The binder covers a mostly helical face of its target, a GIY-YIG domain-containing protein from Hyphomonadaceae. Aromatic and aliphatic side chains lie here among charged and polar ones, with strands and loops at the edge. Everything said below about structures and binding comes from computation, not measurement.

Target sequence: MRDAGPAIWIYMLRCSNGAYYTGTYRGADVTVRVYEHNTRKFADSYTGRYLPVELAWCAASESIIDAVAFERQIKGWSRAKKDALIRGDYDALPALSRNRQQRNTSS

Starting binder, 75 residues: MERERLEREIERLEEELYELARKLKDLHREFQRALRRSGSSEERDRIDVAYFRKVARLFNEYDRVERELKRAERR

The binder meets this surface with two helices. The first runs past the target's Gly88, Tyr90, Asp91 and Pro94, while the second crosses its Phe70, Gln73, Trp77, Lys81 and Ser97. Each candidate makes one mutation in the best design so far, initially the starting binder, and is compared with it.

Q: Leu24, on the binder's first helix, rests against the target's Tyr90. Does changing leucine 24 to phenylalanine make a better or worse predicted binder?

A: A worse one. The ring still meets Tyr90, but the binder's Asp63 loses its hydrogen bond to the target's Trp77. The extra bulk may nudge the binder out of position.

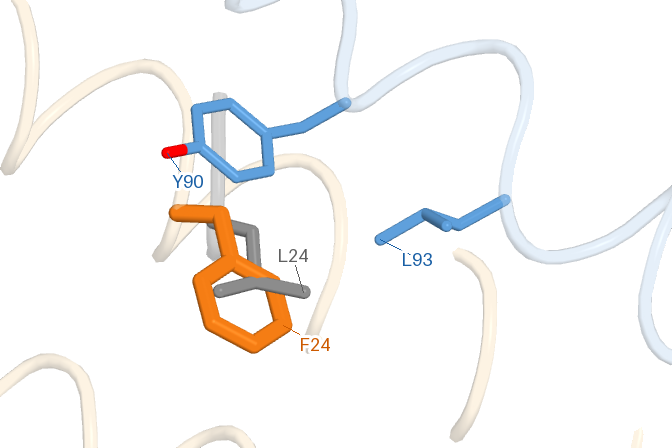
Leucine 24 to phenylalanine near Tyr90 and Leu93, with the old side chain gray, the new one orange and target residues blue. In every panel, a dashed line is a polar contact in that particular model; the text follows the consensus of the predictions, so the two can differ.

Q: Glu66, on the second helix, forms a salt bridge with the target's Lys81 and a hydrogen bond with its Ser97. How does glutamate 66 to lysine change predicted affinity?

A: It probably lowers it sharply, and no reliable binding arrangement emerges. A positive charge facing Lys81 likely turns attraction into repulsion.

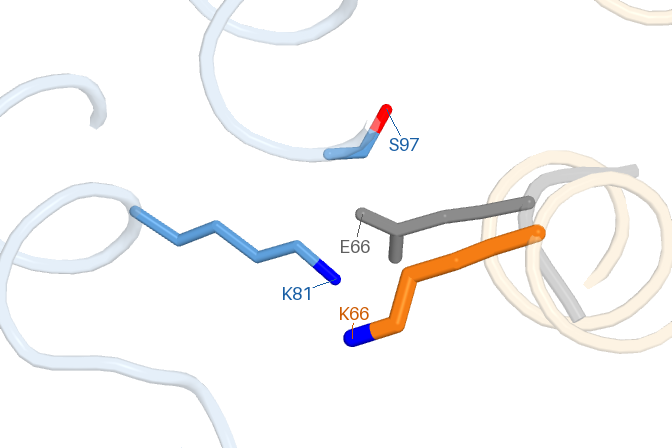
Glutamate 66 to lysine, with the target's Lys81 and Ser97.

Q: Tyr18, on the first helix, lies against the target's Pro94. Is modelled binding lower or higher after tyrosine 18 to valine?

A: Essentially the same, so tyrosine stays. Valine also reaches Pro94, suggesting that this contact needs no aromatic ring.

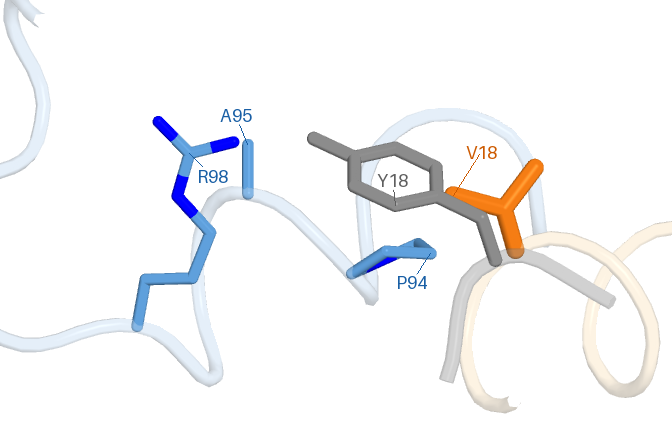
Tyrosine 18 to valine, with the target's Pro94, Ala95 and Arg98.

Q: Phe59, on the second helix, nestles among the target's Trp77, Tyr90 and Leu93. Is phenylalanine 59 to asparagine predicted to bind worse than the best design so far?

A: Yes, far worse, with the binder's placement uncertain. A small polar amide is probably a poor filling for this hydrophobic pocket.

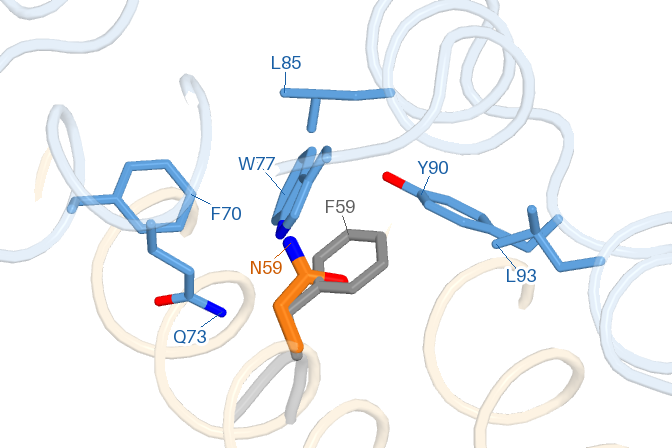
Phenylalanine 59 to asparagine, overlaid on the earlier pose, with the target's Phe70, Gln73, Trp77, Leu85, Tyr90 and Leu93.

Q: Asp63, a turn further along, hydrogen-bonds to the target's Gln73 and Trp77 and pairs with its Lys81. What is the computed verdict on aspartate 63 to alanine?

A: Strongly unfavourable, and the complex cannot be modelled with confidence. A methyl group offers neither charge nor hydrogen bonds, presumably leaving those polar partners unsatisfied.

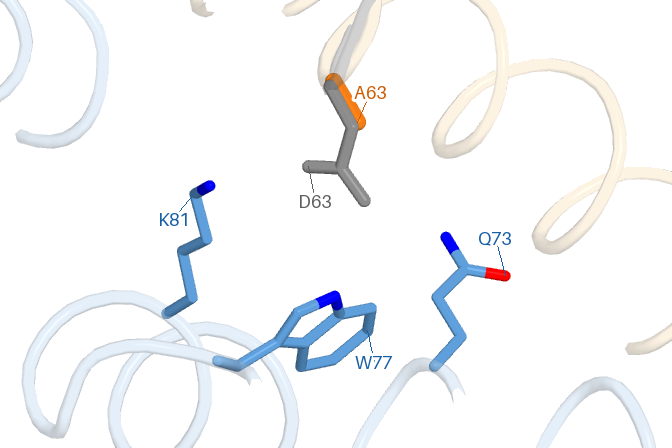
Aspartate 63 to alanine, overlaid on the earlier pose, with the target's Gln73, Trp77 and Lys81.

Q: Neighbouring Tyr62 presses on the target's Lys81 and Leu93, and hydrogen-bonds to Ser97 and the Leu93 backbone. Does tyrosine 62 to glycine give a stronger predicted binder?

A: No, a much weaker one, without a dependable pose. Glycine removes both ring and hydroxyl, and its flexibility may also loosen the helix.

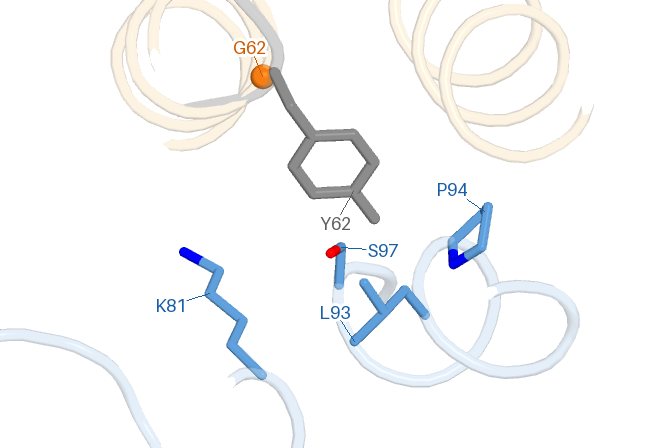
Tyrosine 62 to glycine, overlaid on the earlier pose, with the target's Lys81, Leu93, Pro94 and Ser97.

Q: Ala21, on the first helix, sits against the target's Pro94. Would you expect alanine 21 to phenylalanine to make a better or worse binder?

A: The prediction is far worse, with no settled fit. Where a methyl group already touches the target, there is probably no room for a ring.

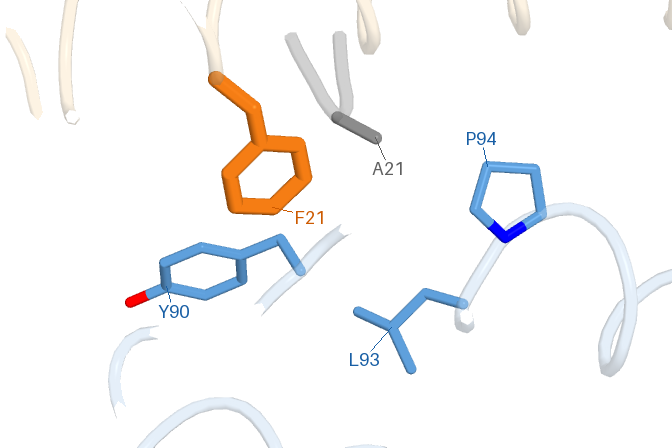
Alanine 21 to phenylalanine, overlaid on the earlier pose, with the target's Tyr90, Leu93 and Pro94.

Q: The binder's Glu73, near the end of its second helix, has no consistent target contact. How does glutamate 73 to glutamine change expected affinity?

A: It probably raises it, and the mutation is kept. Glutamine hydrogen-bonds to the backbone of the target's Arg98 and leans on Arg100. Its amide can donate a hydrogen bond, which a carboxylate cannot, and that may explain the gain.

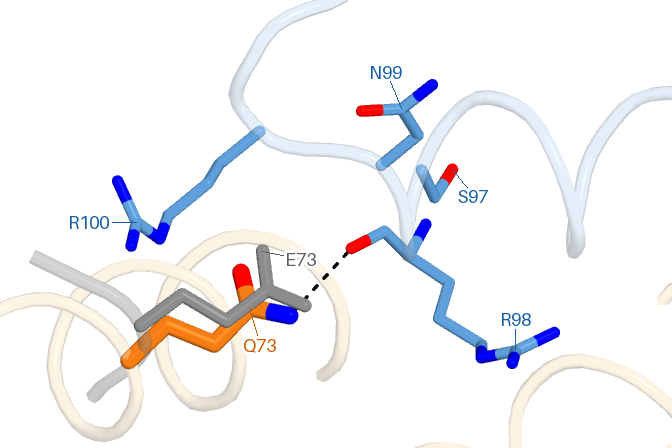
Glutamate 73 to glutamine, with the target's Ser97, Arg98, Asn99 and Arg100.

Q: Back at the binder's Asp63, partner to the target's Gln73, Trp77 and Lys81, is predicted binding lower or higher after aspartate 63 to glutamine?

A: Much lower, and the pose is in doubt. Glutamine can hydrogen-bond, but it is longer and neutral. Taken with alanine, this suggests that the site needs aspartate's charge, and perhaps its exact reach.

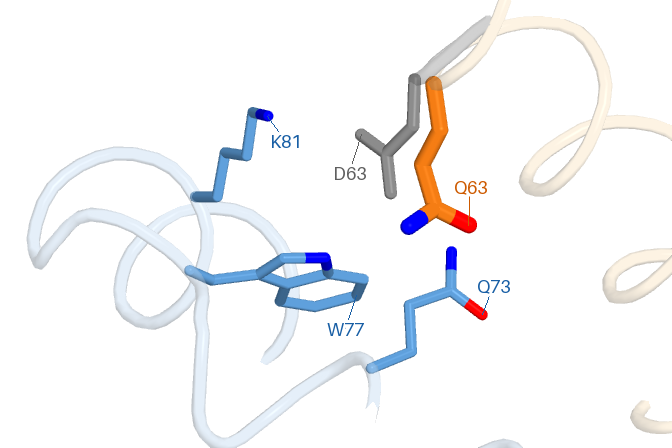
Aspartate 63 to glutamine, overlaid on the earlier pose, with the target's Gln73, Trp77 and Lys81.

Q: Asn60, on the second helix, hydrogen-bonds to the target's Gln73. Is asparagine 60 to serine modelled as worse than the best design so far?

A: No, it is better, and serine is carried forward. It only grazes Gln73, but the binder's Phe59 now also reaches the target's Lys81 and Leu85, while Ala21 loses a contact with Tyr90. A smaller side chain may let Phe59 settle deeper.

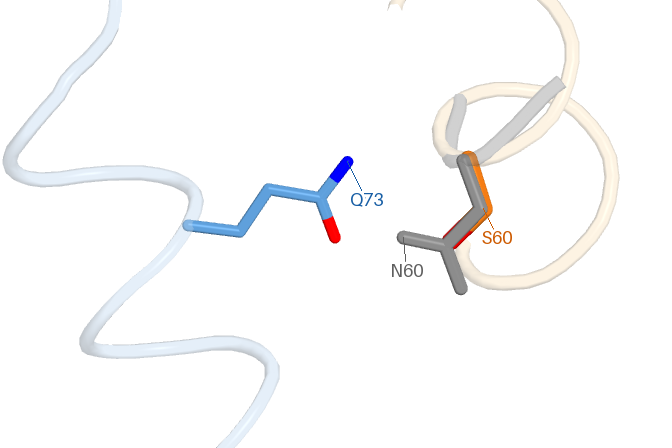
Asparagine 60 to serine, with the target's Gln73.

Q: The binder's Asp45, early in the second helix, forms a salt bridge with the target's Arg2 and touches Gly5 and Pro6. What is the predicted verdict on aspartate 45 to asparagine?

A: Neutral, so aspartate remains. Asparagine merely brushes the target's Ala7 and Ala60, while the binder's Glu14 pairs with Arg98. The lost salt bridge, out at the rim, may contribute little.

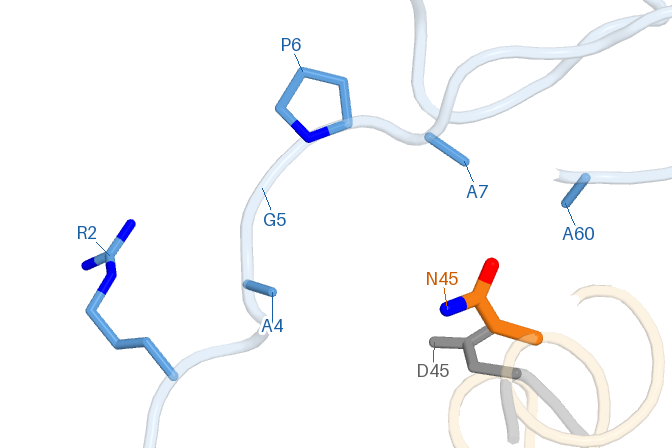
Aspartate 45 to asparagine, with the target's Arg2, Ala4, Gly5, Pro6, Ala7 and Ala60.

Q: Ala56, midway along the second helix, touches the target's Phe70. Is alanine 56 to phenylalanine expected to bind more strongly than the best design so far?

A: Yes, and it joins the design. The ring covers the target's Asp66, Ala69 and Phe70, and the binder's Ser60 gains a hydrogen bond to Gln73. It likely fills space that alanine leaves empty.

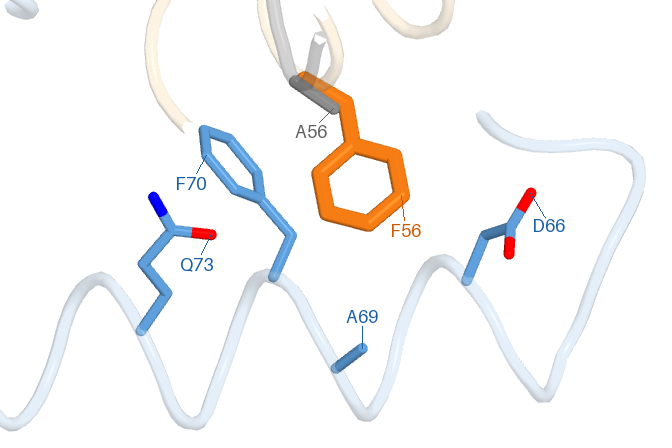
Alanine 56 to phenylalanine, with the target's Asp66, Ala69, Phe70 and Gln73.

Q: His28, on the first helix, lies over Gly88 in a target loop. Does histidine 28 to asparagine make the predicted binder better or worse?

A: Worse. Asparagine still touches Gly88, so the contacts offer no clear explanation. Perhaps a flat ring covers the exposed backbone better.

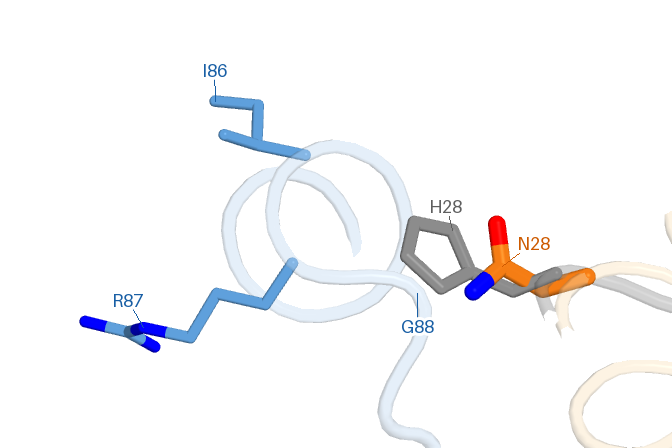
Histidine 28 to asparagine, with the target's Ile86, Arg87 and Gly88.

Q: The binder's Phe56 spans the target's Asp66, Ala69 and Phe70. How does phenylalanine 56 to isoleucine change modelled affinity?

A: It probably lowers it. Isoleucine reaches only Phe70, as alanine does, and the binder's Val49 and Phe52 lose touch with the target's Ala60. The ring's breadth seems to matter beyond simple hydrophobicity.

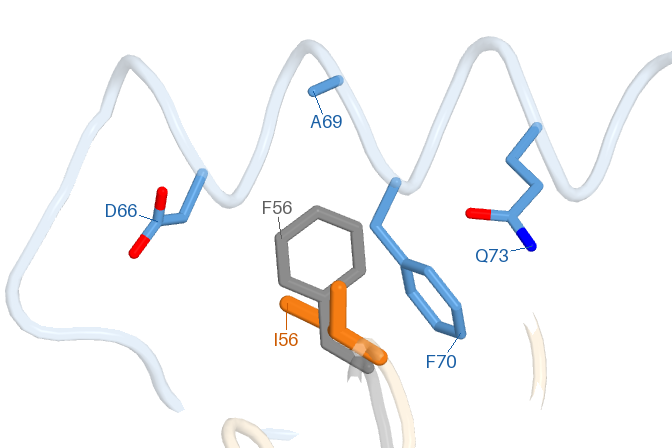
Phenylalanine 56 to isoleucine, with the target's Asp66, Ala69, Phe70 and Gln73.

Q: Val49, on the second helix, contacts the target's Ala60 and Glu62. Is computed binding lower or higher after valine 49 to arginine?

A: Neither, and valine stays. Arginine lies against Glu62 without forming a salt bridge and gives up Ala60. Nearby opposite charges evidently guarantee no gain.

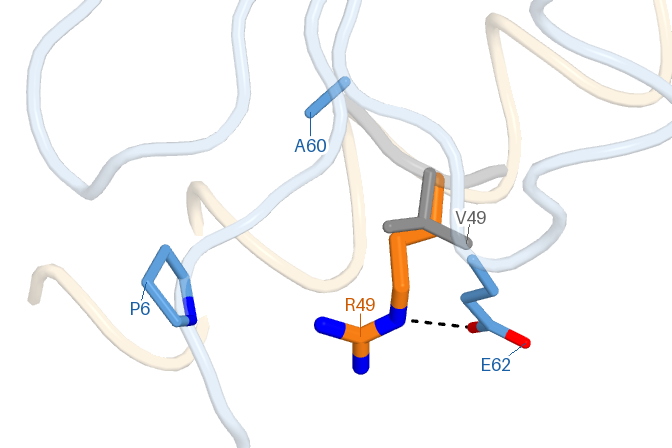
Valine 49 to arginine, with the target's Pro6, Ala60 and Glu62.

Q: The binder's Glu66 still holds the target's Lys81 and Ser97. With Phe56, Ser60 and Gln73 now in the binder, is glutamate 66 to lysine predicted to be worse than the best design so far?

A: Yes, far worse again, with no trustworthy pose. The gains elsewhere apparently cannot offset the likely repulsion from Lys81.

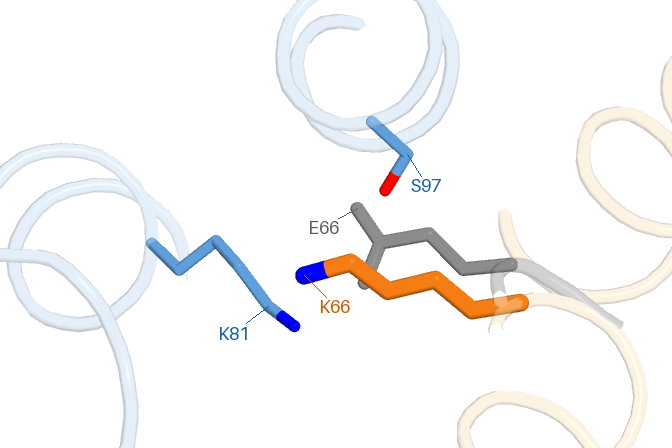
Glutamate 66 to lysine, shown with the target's Lys81 and Ser97.

Q: The binder's Ala21 now touches the target's Tyr90 as well as Pro94. What is the modelled verdict on alanine 21 to proline?

A: Very unfavourable, leaving the binder's position unresolved. Proline lacks the backbone hydrogen that a helix relies on and probably kinks it. With the phenylalanine result, this points to a small, helix-friendly residue here.

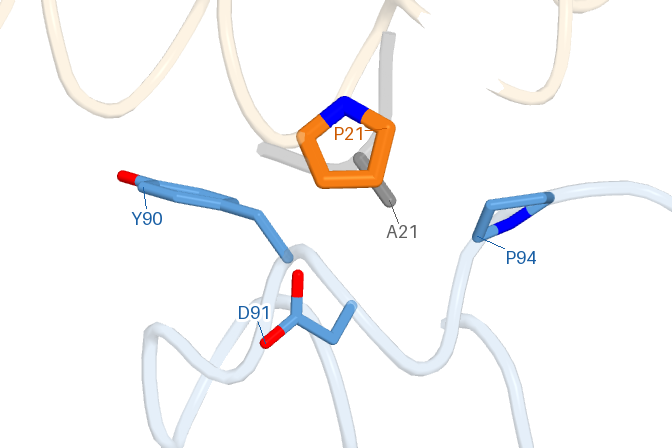
Alanine 21 to proline, with the target's Tyr90, Asp91 and Pro94.

Q: The binder's Ser60 hydrogen-bonds to the target's Gln73. Does serine 60 to lysine give a stronger predicted binder than the best design so far?

A: No, a far weaker one. Lysine hardly meets Gln73, and the binder loses contacts with the target's Leu85 and Ala60. Since serine also outperforms asparagine, space here is probably tight, though the added charge could contribute.

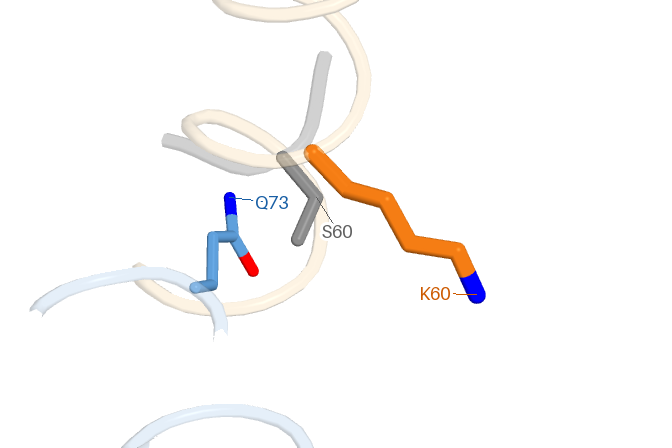
Serine 60 to lysine, with the target's Gln73.

Q: Lys25, on the first helix, forms a salt bridge with the target's Asp91. Does lysine 25 to valine yield a better or worse predicted binder?

A: A much worse one. Valine touches Tyr90 and Asp91 but cannot pair with the charge, and the binder's Tyr62 loses its hydrogen bond to Ser97. The added hydrophobic contact seems a poor trade for the salt bridge.

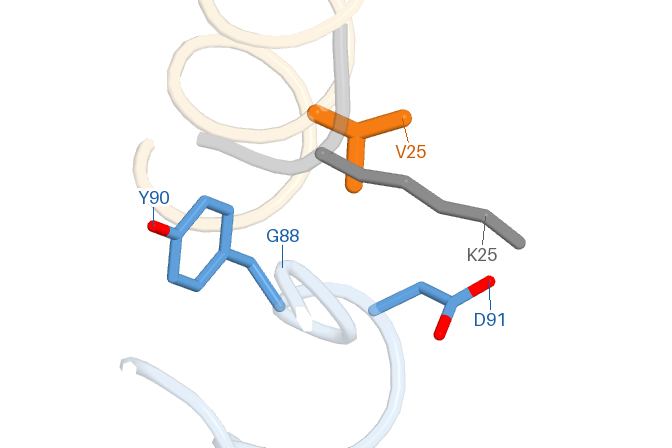
Lysine 25 to valine, with the target's Gly88, Tyr90 and Asp91.

The best design overall carries glutamate 73 to glutamine, asparagine 60 to serine and alanine 56 to phenylalanine. It is predicted to bind far better than the starting binder, with a confidently modelled interface.

Final sequence: MERERLEREIERLEEELYELARKLKDLHREFQRALRRSGSSEERDRIDVAYFRKVFRLFSEYDRVERELKRAQRR

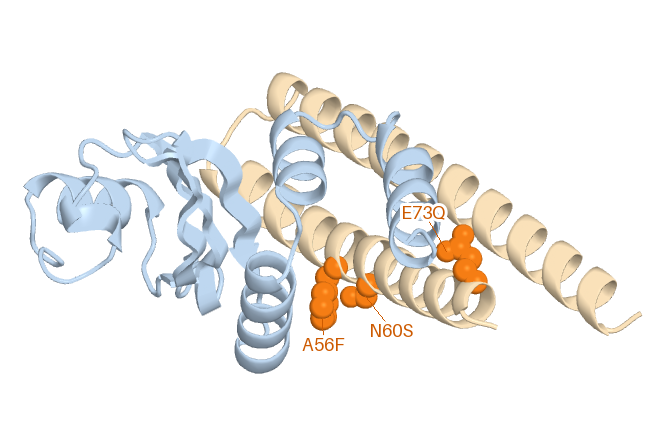
The final complex, with the target pale blue, the binder pale orange and side chains that differ from the start as orange spheres.

So what does this target want? On the binder's second helix, the predictions favor aromatic rings: Phe56 over the target's Ala69 and Phe70, Phe59 in the pocket of Trp77, Leu85, Tyr90 and Leu93, and Tyr62 hydrogen-bonded to Leu93 and Ser97. Beside them, the binder's acidic Asp63 and Glu66 should face the target's Lys81. Binder position 60 does best with a small serine, and position 73 with glutamine, although its final contact is with the target's Gln101, so its exact role is uncertain.

On the first helix, the predictions favor a small Ala21, Leu24 against the target's Tyr90, a positive Lys25 opposite Asp91 and His28 over Gly88. Binder positions 18, 45 and 49 each tolerate the substitution tried. The changes to avoid are extra bulk at 21, 24 or 60, proline at 21, loss of the rings at 28, 56, 59 or 62, and removal or reversal of the charges at 25, 63 and 66.